# Designing an antibody Fv against a DUF3310 domain-containing protein

Target, a DUF3310 domain-containing protein: MATVKSDGGSTSYYNIPEYATDLQDLIEYKRMEFGIGNIFKACYRFGGKDGTSKRYDLNKIIFFAKRELARMDRDEDAVISP

Starting design, numbered sequentially along each chain: VH: EVKLEESGGGLVQPGGSLKLSCAASGFTFSDYDMSWVRQTPDKRLELVAATEDDGSNTYYPDSVKGRFTISRDRAKNTLYLQMSSLKSEDTAMYYCTRHNWDVPGTLDYWGQGTLVTVSA VL: DIVMTQSQKFMSTSVGDRVTVTCKASQNIRDFLAWYQQKPGQSPKGLIYSATTRESGVPDRFIGSGSGTDFTLTISNVQSGDLAEYFCQQSLEDTWTFGAGTKLELK

Computed backbone of the complex, before any changes:
């Protein structure tokens, strides 16, 4: 399969580096924090792994997304303070 | 019914290593995130390590990062903590803990603990 | 790190009383708060999660309340089995932090 190269288009941030051989490589490449990494893995394995329910993965995604929003709200409050 | 049994604690000199084990039973081990939490002699509780249900993602606070490794063997229903470069401040009771199924980061069951003592 | 402060290290009570344990977070943690109970000589066990929701099997006389930075655990009709140490914990950050504990004792 030919290597996909981006010629500087608006979608270059969707690049998969040529060295990436597993999902953890992508998490590290994008520098995902633990919570966002958990969301990404839950999306990736969704419906494709025995023993893990789709509902469990959705609950995990919802939990970490809500937590991330709470962390962002706190950070925005701190930045706004003079 | 839910049972977490830790083992592998003991007395070790500074700079030494230990591997803790936690045998899990009474629940579907592979469906749960797990953590190690320690209680120091002054009764304070501290997170040591956390791992996802399939072991694919882990978290360590700075105090142990690079020295401790959490892992799990899904076939043996066992959680591990490999500890190296041990310091006197690592002296504590180490608990294997299970996350609440709905709310990761809250710990519904704790084992009985295994004591680690680091002294010269 | 988020500091969890339990300002009362010891609280004296009598069987049948109502007692309130307090916990304060150094930052807004919304409802990402849990409470744990540790009886003498035992390991901790989960009591409350999401600030107000009881774990399975926890009597309804244990009431968690609060959000943001100020949280309470109220125990109504205290029983001898409730004489224990109580810890709060935040789970908003990946490094969870615990309060130093509040030990409930008989008068």
């Amino acid at each position: 399969m030919a290597t996909v190269k981006s010629d500087g288009g608006s979608t270059s941030y969707y690049n998969i580096p040529e060295y990436a051989t597993d999902l953890q490589d992508l998490i590290e490449y994008k520098r995902m924090e633990f919570g966002i990494g958990n969301i990404f893995k839950a999306c990736y394995r969704f419906g494709g792994k025995d023993g893990t329910s789709k509902r469990y993965d959705l609950n995990k995604i919802i939990f970490f997304a809500k937590r991330e929003l709470a962390r962002m709200d706190r950070d925005e409050d701190a930045v706004i303070s003079p | 019914e839910v049972k977490l049994e830790e083992s592998g604690g003991g007395l070790v000199q500074p700079g030494g290593s230990l591997k803790l084990s936690c045998a899990a039973s009474g629940f579907t081990f592979s469906d749960y995130d797990m953590s190690w939490v320690r209680q120091t002699p002054d009764k304070r509780l501290e997170l040591v390590a956390a791992t996802e249900d399939d072991g694919s993602n882990t978290y360590y606070p700075d105090s142990v990062k690079g020295r401790f490794t959490i892992s799990r063997d899904r076939a043996k229903n066992t959680l591990y903590l490999q500890m190296s470069s041990l310091k006197s401040e690592d002296t504590a009771m180490y608990y294997c803990t299970r996350h609440n199924w709905d709310v990761p980061g809250t710990l519904d069951y704790w084992g009985q603990g295994t004591l680690v003592t680091v002294s010269a | 790190d988020i500091v969890m402060t339990q300002s009362q290290k010891f609280m004296s009570t009598s069987v049948g009383d109502r007692v309130t344990v307090t916990c304060k977070a150094s930052q807004n943690i919304r409802d990402f708060l849990a409470w744990y109970q540790q009886k003498p000589g035992q390991s901790p066990k989960g009591l409350i999660y999401s600030a107000t929701t009881r774990e399975s099997g926890v009597p309804d006389r244990f009431i968690g309340s609060g959000s943001g930075t100020d949280f309470t655990l109220t125990i109504s009709n205290v029983q001898s089995g409730d004489l224990a140490e109580y810890f709060c914990q935040q789970s908003l950050e990946d490094t969870w932090t615990f309060g130093a504990g509040t030990k409930l004792e008989l008068k």

The structures and binding effects described here, however plausible, are computed and have not been measured.

## Heavy CDR-H3 and the light-chain loops

What does heavy P104G do to the starting design?

Prediction: A gain in binding. The CDR-H3 proline rests against target F63 and F64, whereas glycine only grazes F63. Heavy D31 picks up hydrogen bonds to target K49 and D50, although some polar contacts disappear elsewhere. A more flexible loop may let the binder settle differently. This variant becomes the current lead.

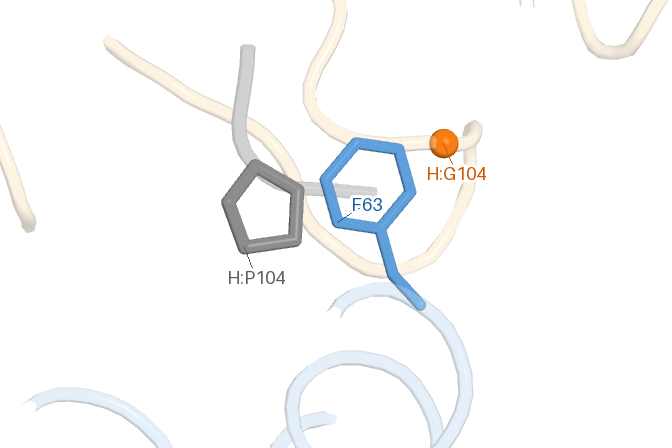
Heavy P104G near target F63, with the old binder laid onto the new pose; close-ups show old side chains in gray, new ones in orange and target residues in blue. These views use one predicted model apiece and draw its polar contacts as dashes; some don't hold up in repeat predictions, and the text doesn't count them.

How does light E93G/D94L compare with the current lead?

Prediction: It is expected to be a weaker binder. In CDR-L3, E93 forms salt bridges with target R71 and R74, while D94 pairs with R67 and lies against F34. Glycine keeps only a backbone hydrogen bond, and leucine makes little contact. Leaving three arginines without these acidic partners probably explains the loss.

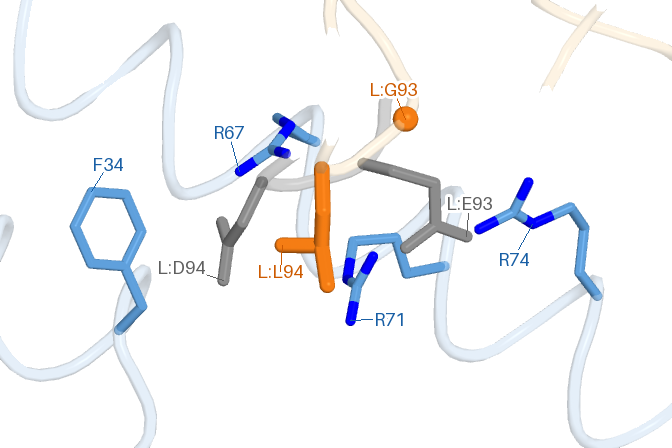
Light E93G/D94L with target F34, R67, R71 and R74.

What about heavy D54W with light L92I?

Prediction: Binding stays about the same. Tryptophan in CDR-H2 gives up a salt bridge to target K41, and isoleucine in CDR-L3 shifts contact from target R71 to A70. Heavy S56 gains a hydrogen bond to target Q24. Neither original side chain appears essential, though opposing effects could cancel.

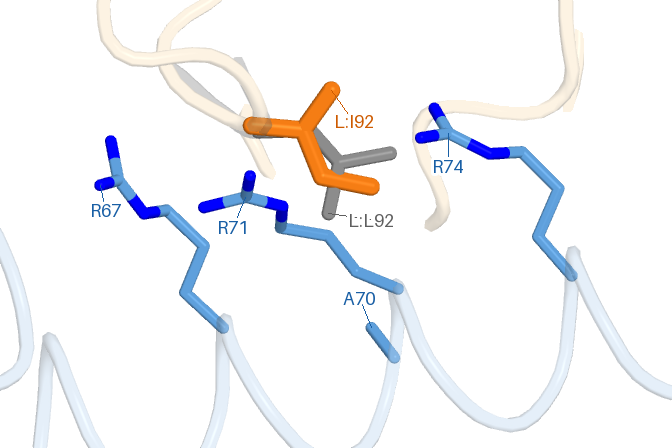
Light L92I with target R67, A70, R71 and R74.

What happens with heavy Y59D and light F32T?

Prediction: A large loss. Heavy Y59 in CDR-H2 leans on target F34, and light F32 in CDR-L1 covers target F63, K66 and R67. Neither small, polar replacement holds a steady contact. Both patches seem to want a larger nonpolar surface, but the paired swaps leave each one's share unknown.

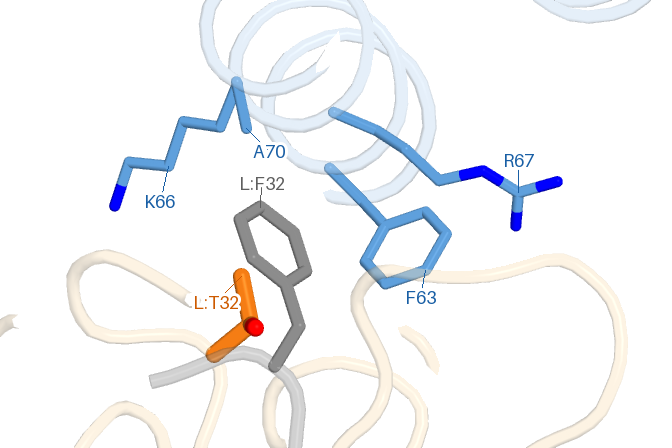
Light F32T with target F63, K66, R67 and A70.

How does heavy D33I fare with light L92Y?

Prediction: The variant binds more weakly. Isoleucine in CDR-H1 cannot keep the salt bridge from D33 to target K60, and heavy E52 loses its bridge to that lysine too. The tyrosine meets target A70 and R74 in place of R71. An unpaired K60 is a plausible cause, though the tyrosine may contribute.

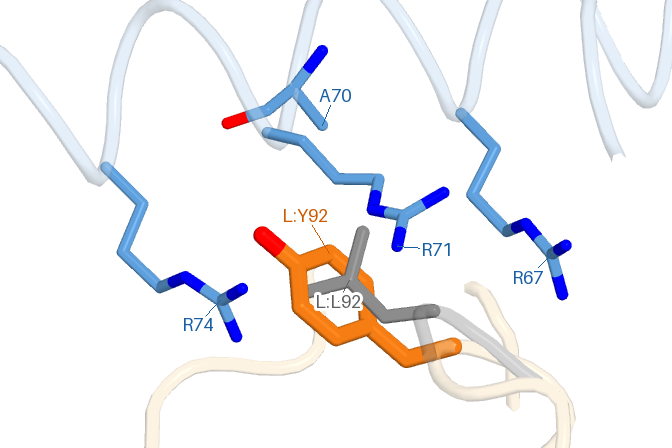
Light L92Y with target R67, A70, R71 and R74.

What follows from heavy D102N/V103A in CDR-H3?

Prediction: Tighter binding. Asparagine retains the hydrogen bond to target N59 without a charge, but no longer lies against Y56. Neither valine nor alanine at heavy 103 makes steady contact. Heavy D31 trades target K49 and D50 for S53, and the heavy D33 backbone bonds to target Y56. CDR-H1 may sit better, though neither swap can be credited alone. The current lead now carries both.

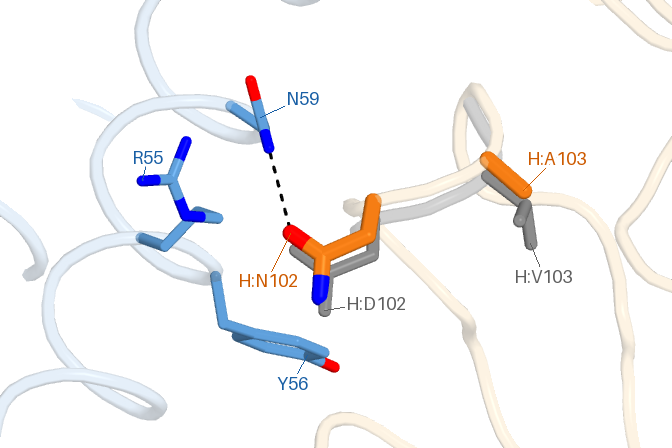
Heavy D102N/V103A with target R55, Y56 and N59.

## The flanking loops of both chains

Does light R30K in CDR-L1 make a difference?

Prediction: No appreciable change. Like arginine, lysine touches target A70 and forms a salt bridge with D73. Either long, positive side chain seems able to do this job, and the current lead keeps its arginine.

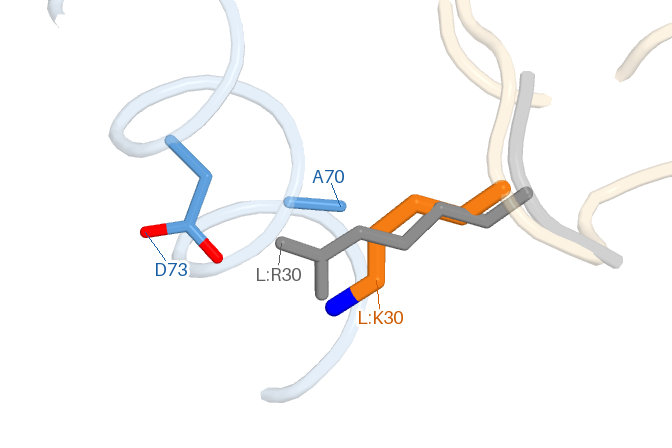
Light R30K with target A70 and D73.

What does heavy S56D do in CDR-H2?

Prediction: Binding holds level. Aspartate stays against target Q24, but drops the serine's hydrogen bond to K41 and comes near the like charge of target D22. Heavy E52 gains a salt bridge to K41, which may offset those costs.

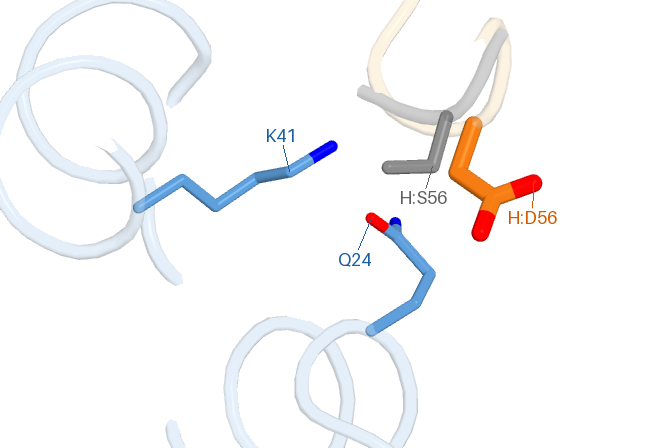
Heavy S56D with target Q24 and K41.

What is the effect of light E93D?

Prediction: Neither a gain nor a loss. The shorter acid still reaches target R71 and R74, although its backbone bond to R67 goes. Together with light E93G/D94L, this suggests that charge matters more here than exact length.

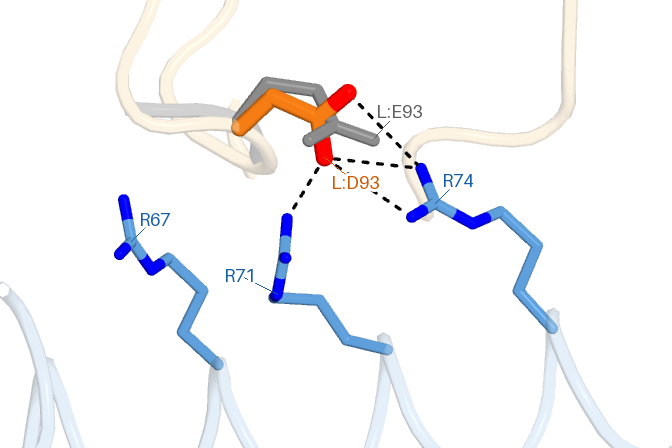
Light E93D with target R67, R71 and R74.

## Heavy CDR-H2 and its neighbors

How does heavy E52D/N57L perform?

Prediction: It is expected to be a stronger binder. N57 hydrogen-bonds with target Q24 and F34, while leucine forgoes those bonds and nestles among I27, F34, G37, N38 and K41. The shorter acid at heavy 52 exchanges salt bridges with target R45 and K60 for one with K41. Filling a partly hydrophobic patch plausibly helps, although this variant cannot separate the swaps. Both enter the current lead.

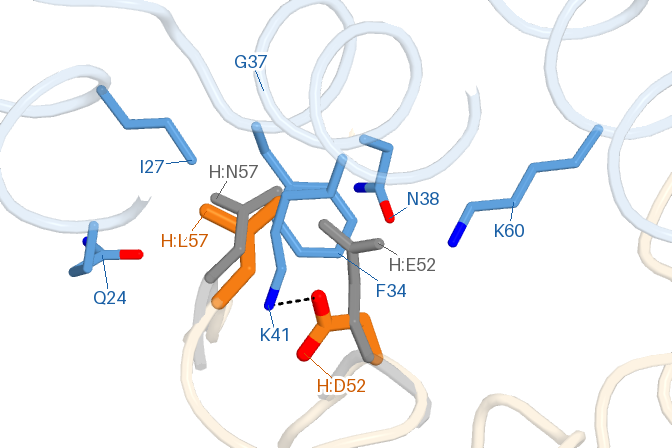
Heavy E52D/N57L with target Q24, I27, F34, G37, N38, K41 and K60.

What comes of heavy A50G/Y59M?

Prediction: Little changes. A50 only brushes target F34, so glycine has little to lose. Methionine takes over the tyrosine's contact with F34, suggesting that a flexible nonpolar chain can stand in for the ring.

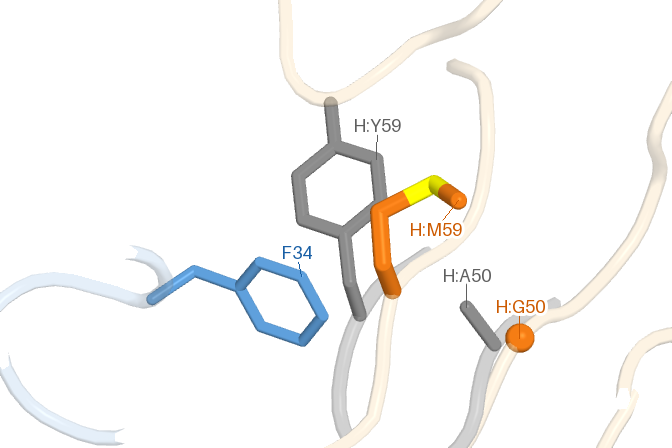
Heavy A50G/Y59M with target F34.

And heavy S56Q with light F32E?

Prediction: The variant binds far more weakly. Glutamine touches target Q24 but loses the hydrogen bond to K41. Glutamate abandons the ring's contacts with target F63, R67 and A70, and hardly reaches K66. Heavy 56 tolerates aspartate, while both variants lacking light F32 suffer badly, so the missing ring is the likelier cause. Nearby positive charges apparently do not make an acid a good substitute.

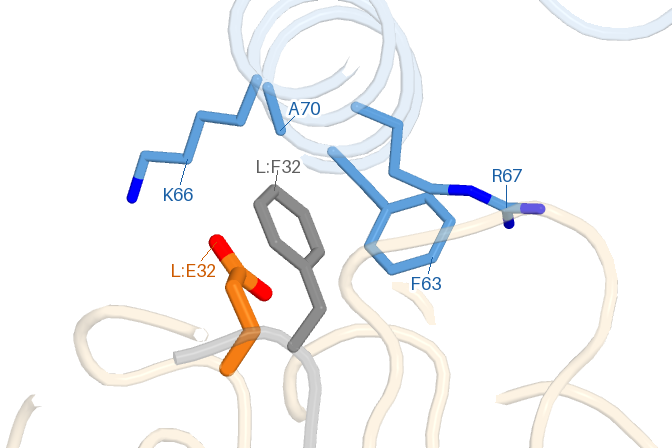
Light F32E with target F63, K66, R67 and A70.

Where does heavy L57N/W101P leave binding?

Prediction: At a large loss. Asparagine contacts only target F34, giving up the rest of the leucine's patch. In CDR-H3, W101 spreads across target Y56, K60, F63 and F64, whereas proline merely skims N59. Proline lacks that broad aromatic face and also restricts the backbone. Two well-packed sites thin out together, and either could contribute.

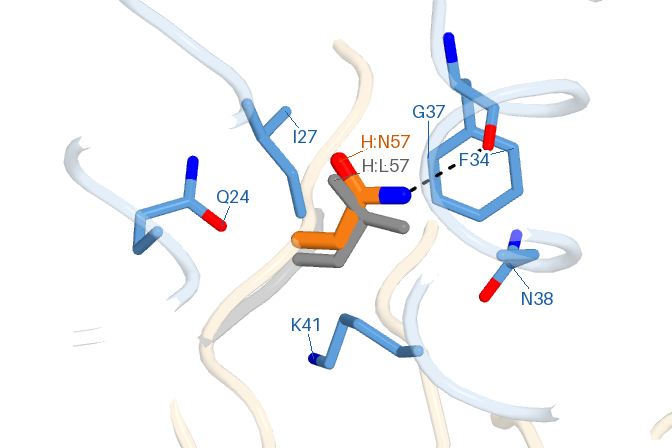
Heavy L57N with target Q24, I27, F34, G37, N38 and K41.

What changes with heavy T58I and light R30N?

Prediction: Binding is essentially unaltered. Threonine and isoleucine alike make only glancing contact with target F34. At light 30, asparagine loosens the contact with target A70. Both positions appear peripheral, and light 30 seems not to need its positive charge.

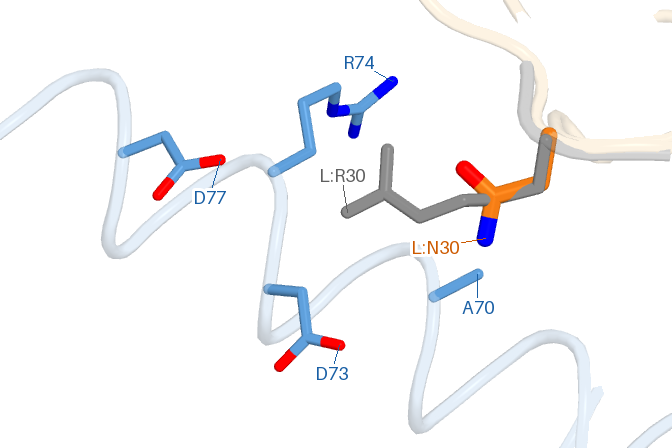
Light R30N with target A70, D73, R74 and D77.

## Across the heavy-chain loops

How does heavy Y32F/Y59L compare?

Prediction: It is on a par with the current lead. Phenylalanine in CDR-H1 still lies against target Y56, and leucine still meets target F34. Both tyrosine hydroxyls look dispensable as long as the nonpolar contact remains.

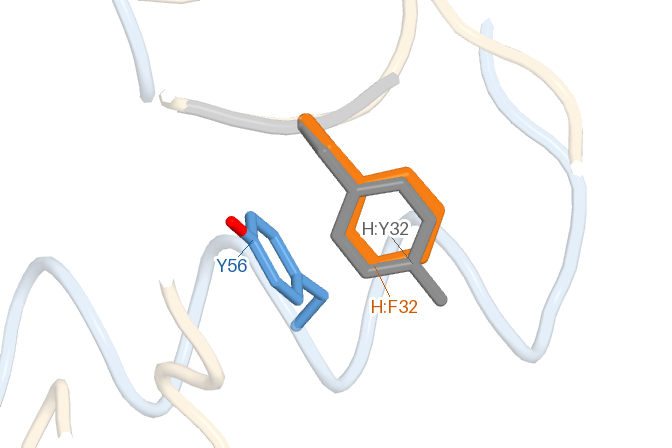
Heavy Y32F with target Y56.

What does heavy L57N/N102G do?

Prediction: A loss in binding. Asparagine at heavy 57 hydrogen-bonds to the backbone of target F34 but again leaves I27, G37, N38 and K41 untouched. Glycine removes the hydrogen bond to target N59, while heavy W101 gains contact with N59 and a bond to Y56. Either swap could be responsible.

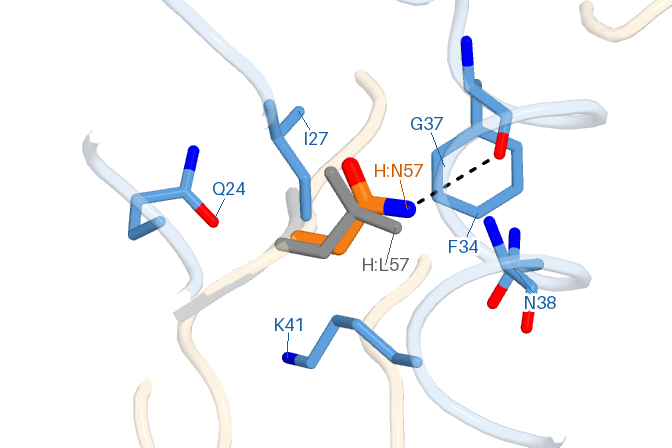
Heavy L57N with target Q24, I27, F34, G37, N38 and K41.

What about heavy N102G alone?

Prediction: No real change. The bond to target N59 disappears again, perhaps offset by the same new heavy W101 contacts. This points to heavy L57N as the source of the preceding loss, and supports the value of leucine's packing. It also suggests that heavy W101P adds its own cost in the much weaker L57N/W101P variant.

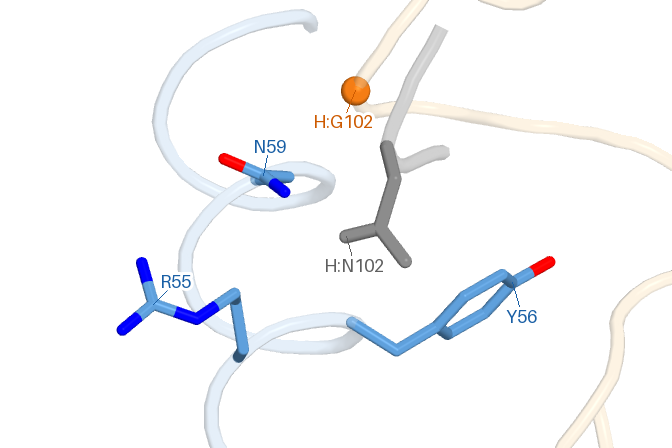
Heavy N102G with target R55, Y56 and N59.

What is the effect of heavy S30D in CDR-H1?

Prediction: Binding is about unchanged. Neither serine nor aspartate holds a steady contact with the target. Even against this basic surface, an added acid seems to offer little without a partner.

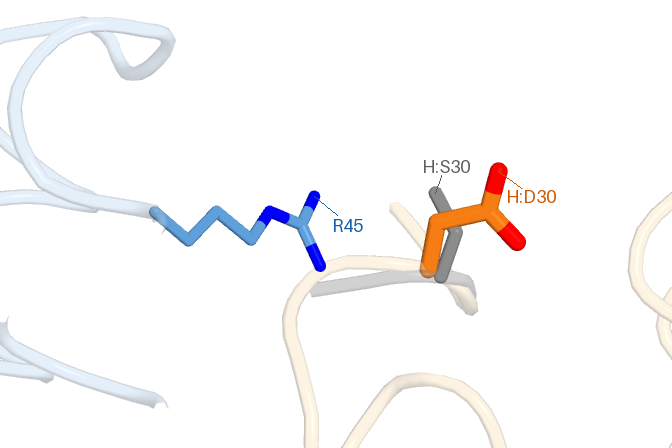
Heavy S30D with target R45.

## What the target wants from a binder

The best design carries heavy E52D/N57L/D102N/V103A/P104G with the original light chain, and is predicted to bind far more tightly than the starting design, with a confidently modelled interface.

Its sequence is: VH: EVKLEESGGGLVQPGGSLKLSCAASGFTFSDYDMSWVRQTPDKRLELVAATDDDGSLTYYPDSVKGRFTISRDRAKNTLYLQMSSLKSEDTAMYYCTRHNWNAGGTLDYWGQGTLVTVSA VL: DIVMTQSQKFMSTSVGDRVTVTCKASQNIRDFLAWYQQKPGQSPKGLIYSATTRESGVPDRFIGSGSGTDFTLTISNVQSGDLAEYFCQQSLEDTWTFGAGTKLELK

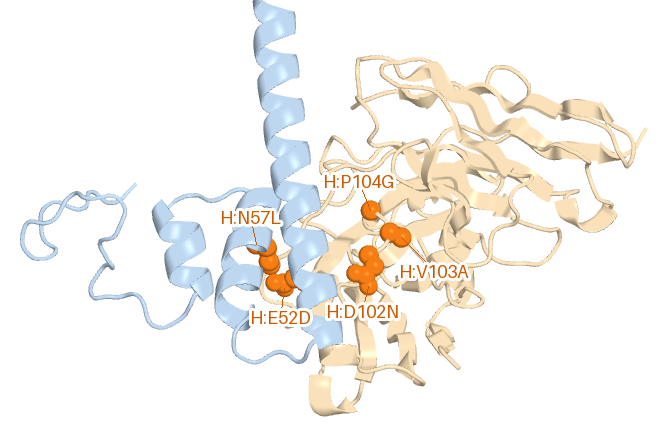
The whole final complex, with the target in pale blue, the binder in pale orange and side chains that differ from the start as orange spheres.

The predictions favor broad nonpolar contacts on the target's helices. Leucine at heavy 57 covers the patch around target I27 and F34, tryptophan at heavy 101 spans Y56, K60, F63 and F64, and phenylalanine at light 32 covers F63, K66, R67 and A70. Tyrosine, methionine or leucine can serve at heavy 59, against target F34.

They also favor acids placed directly against the target's positive charges: heavy D33 at K60, heavy D52 at K41, light E93 or D93 at R71 and R74, and light D94 at R67. In CDR-H3, glycine at heavy 104 is preferred to proline, and N102 with A103 to the original pair. Heavy 30 and 58 and light 30 appear tolerant.

The predictions argue against asparagine at heavy 57, proline at heavy 101, polar replacements for light F32 or aspartate for heavy Y59, and stripping the acids from heavy 33 or light 93 and 94. Most of these warnings rest on paired swaps, so the individual costs remain inferences.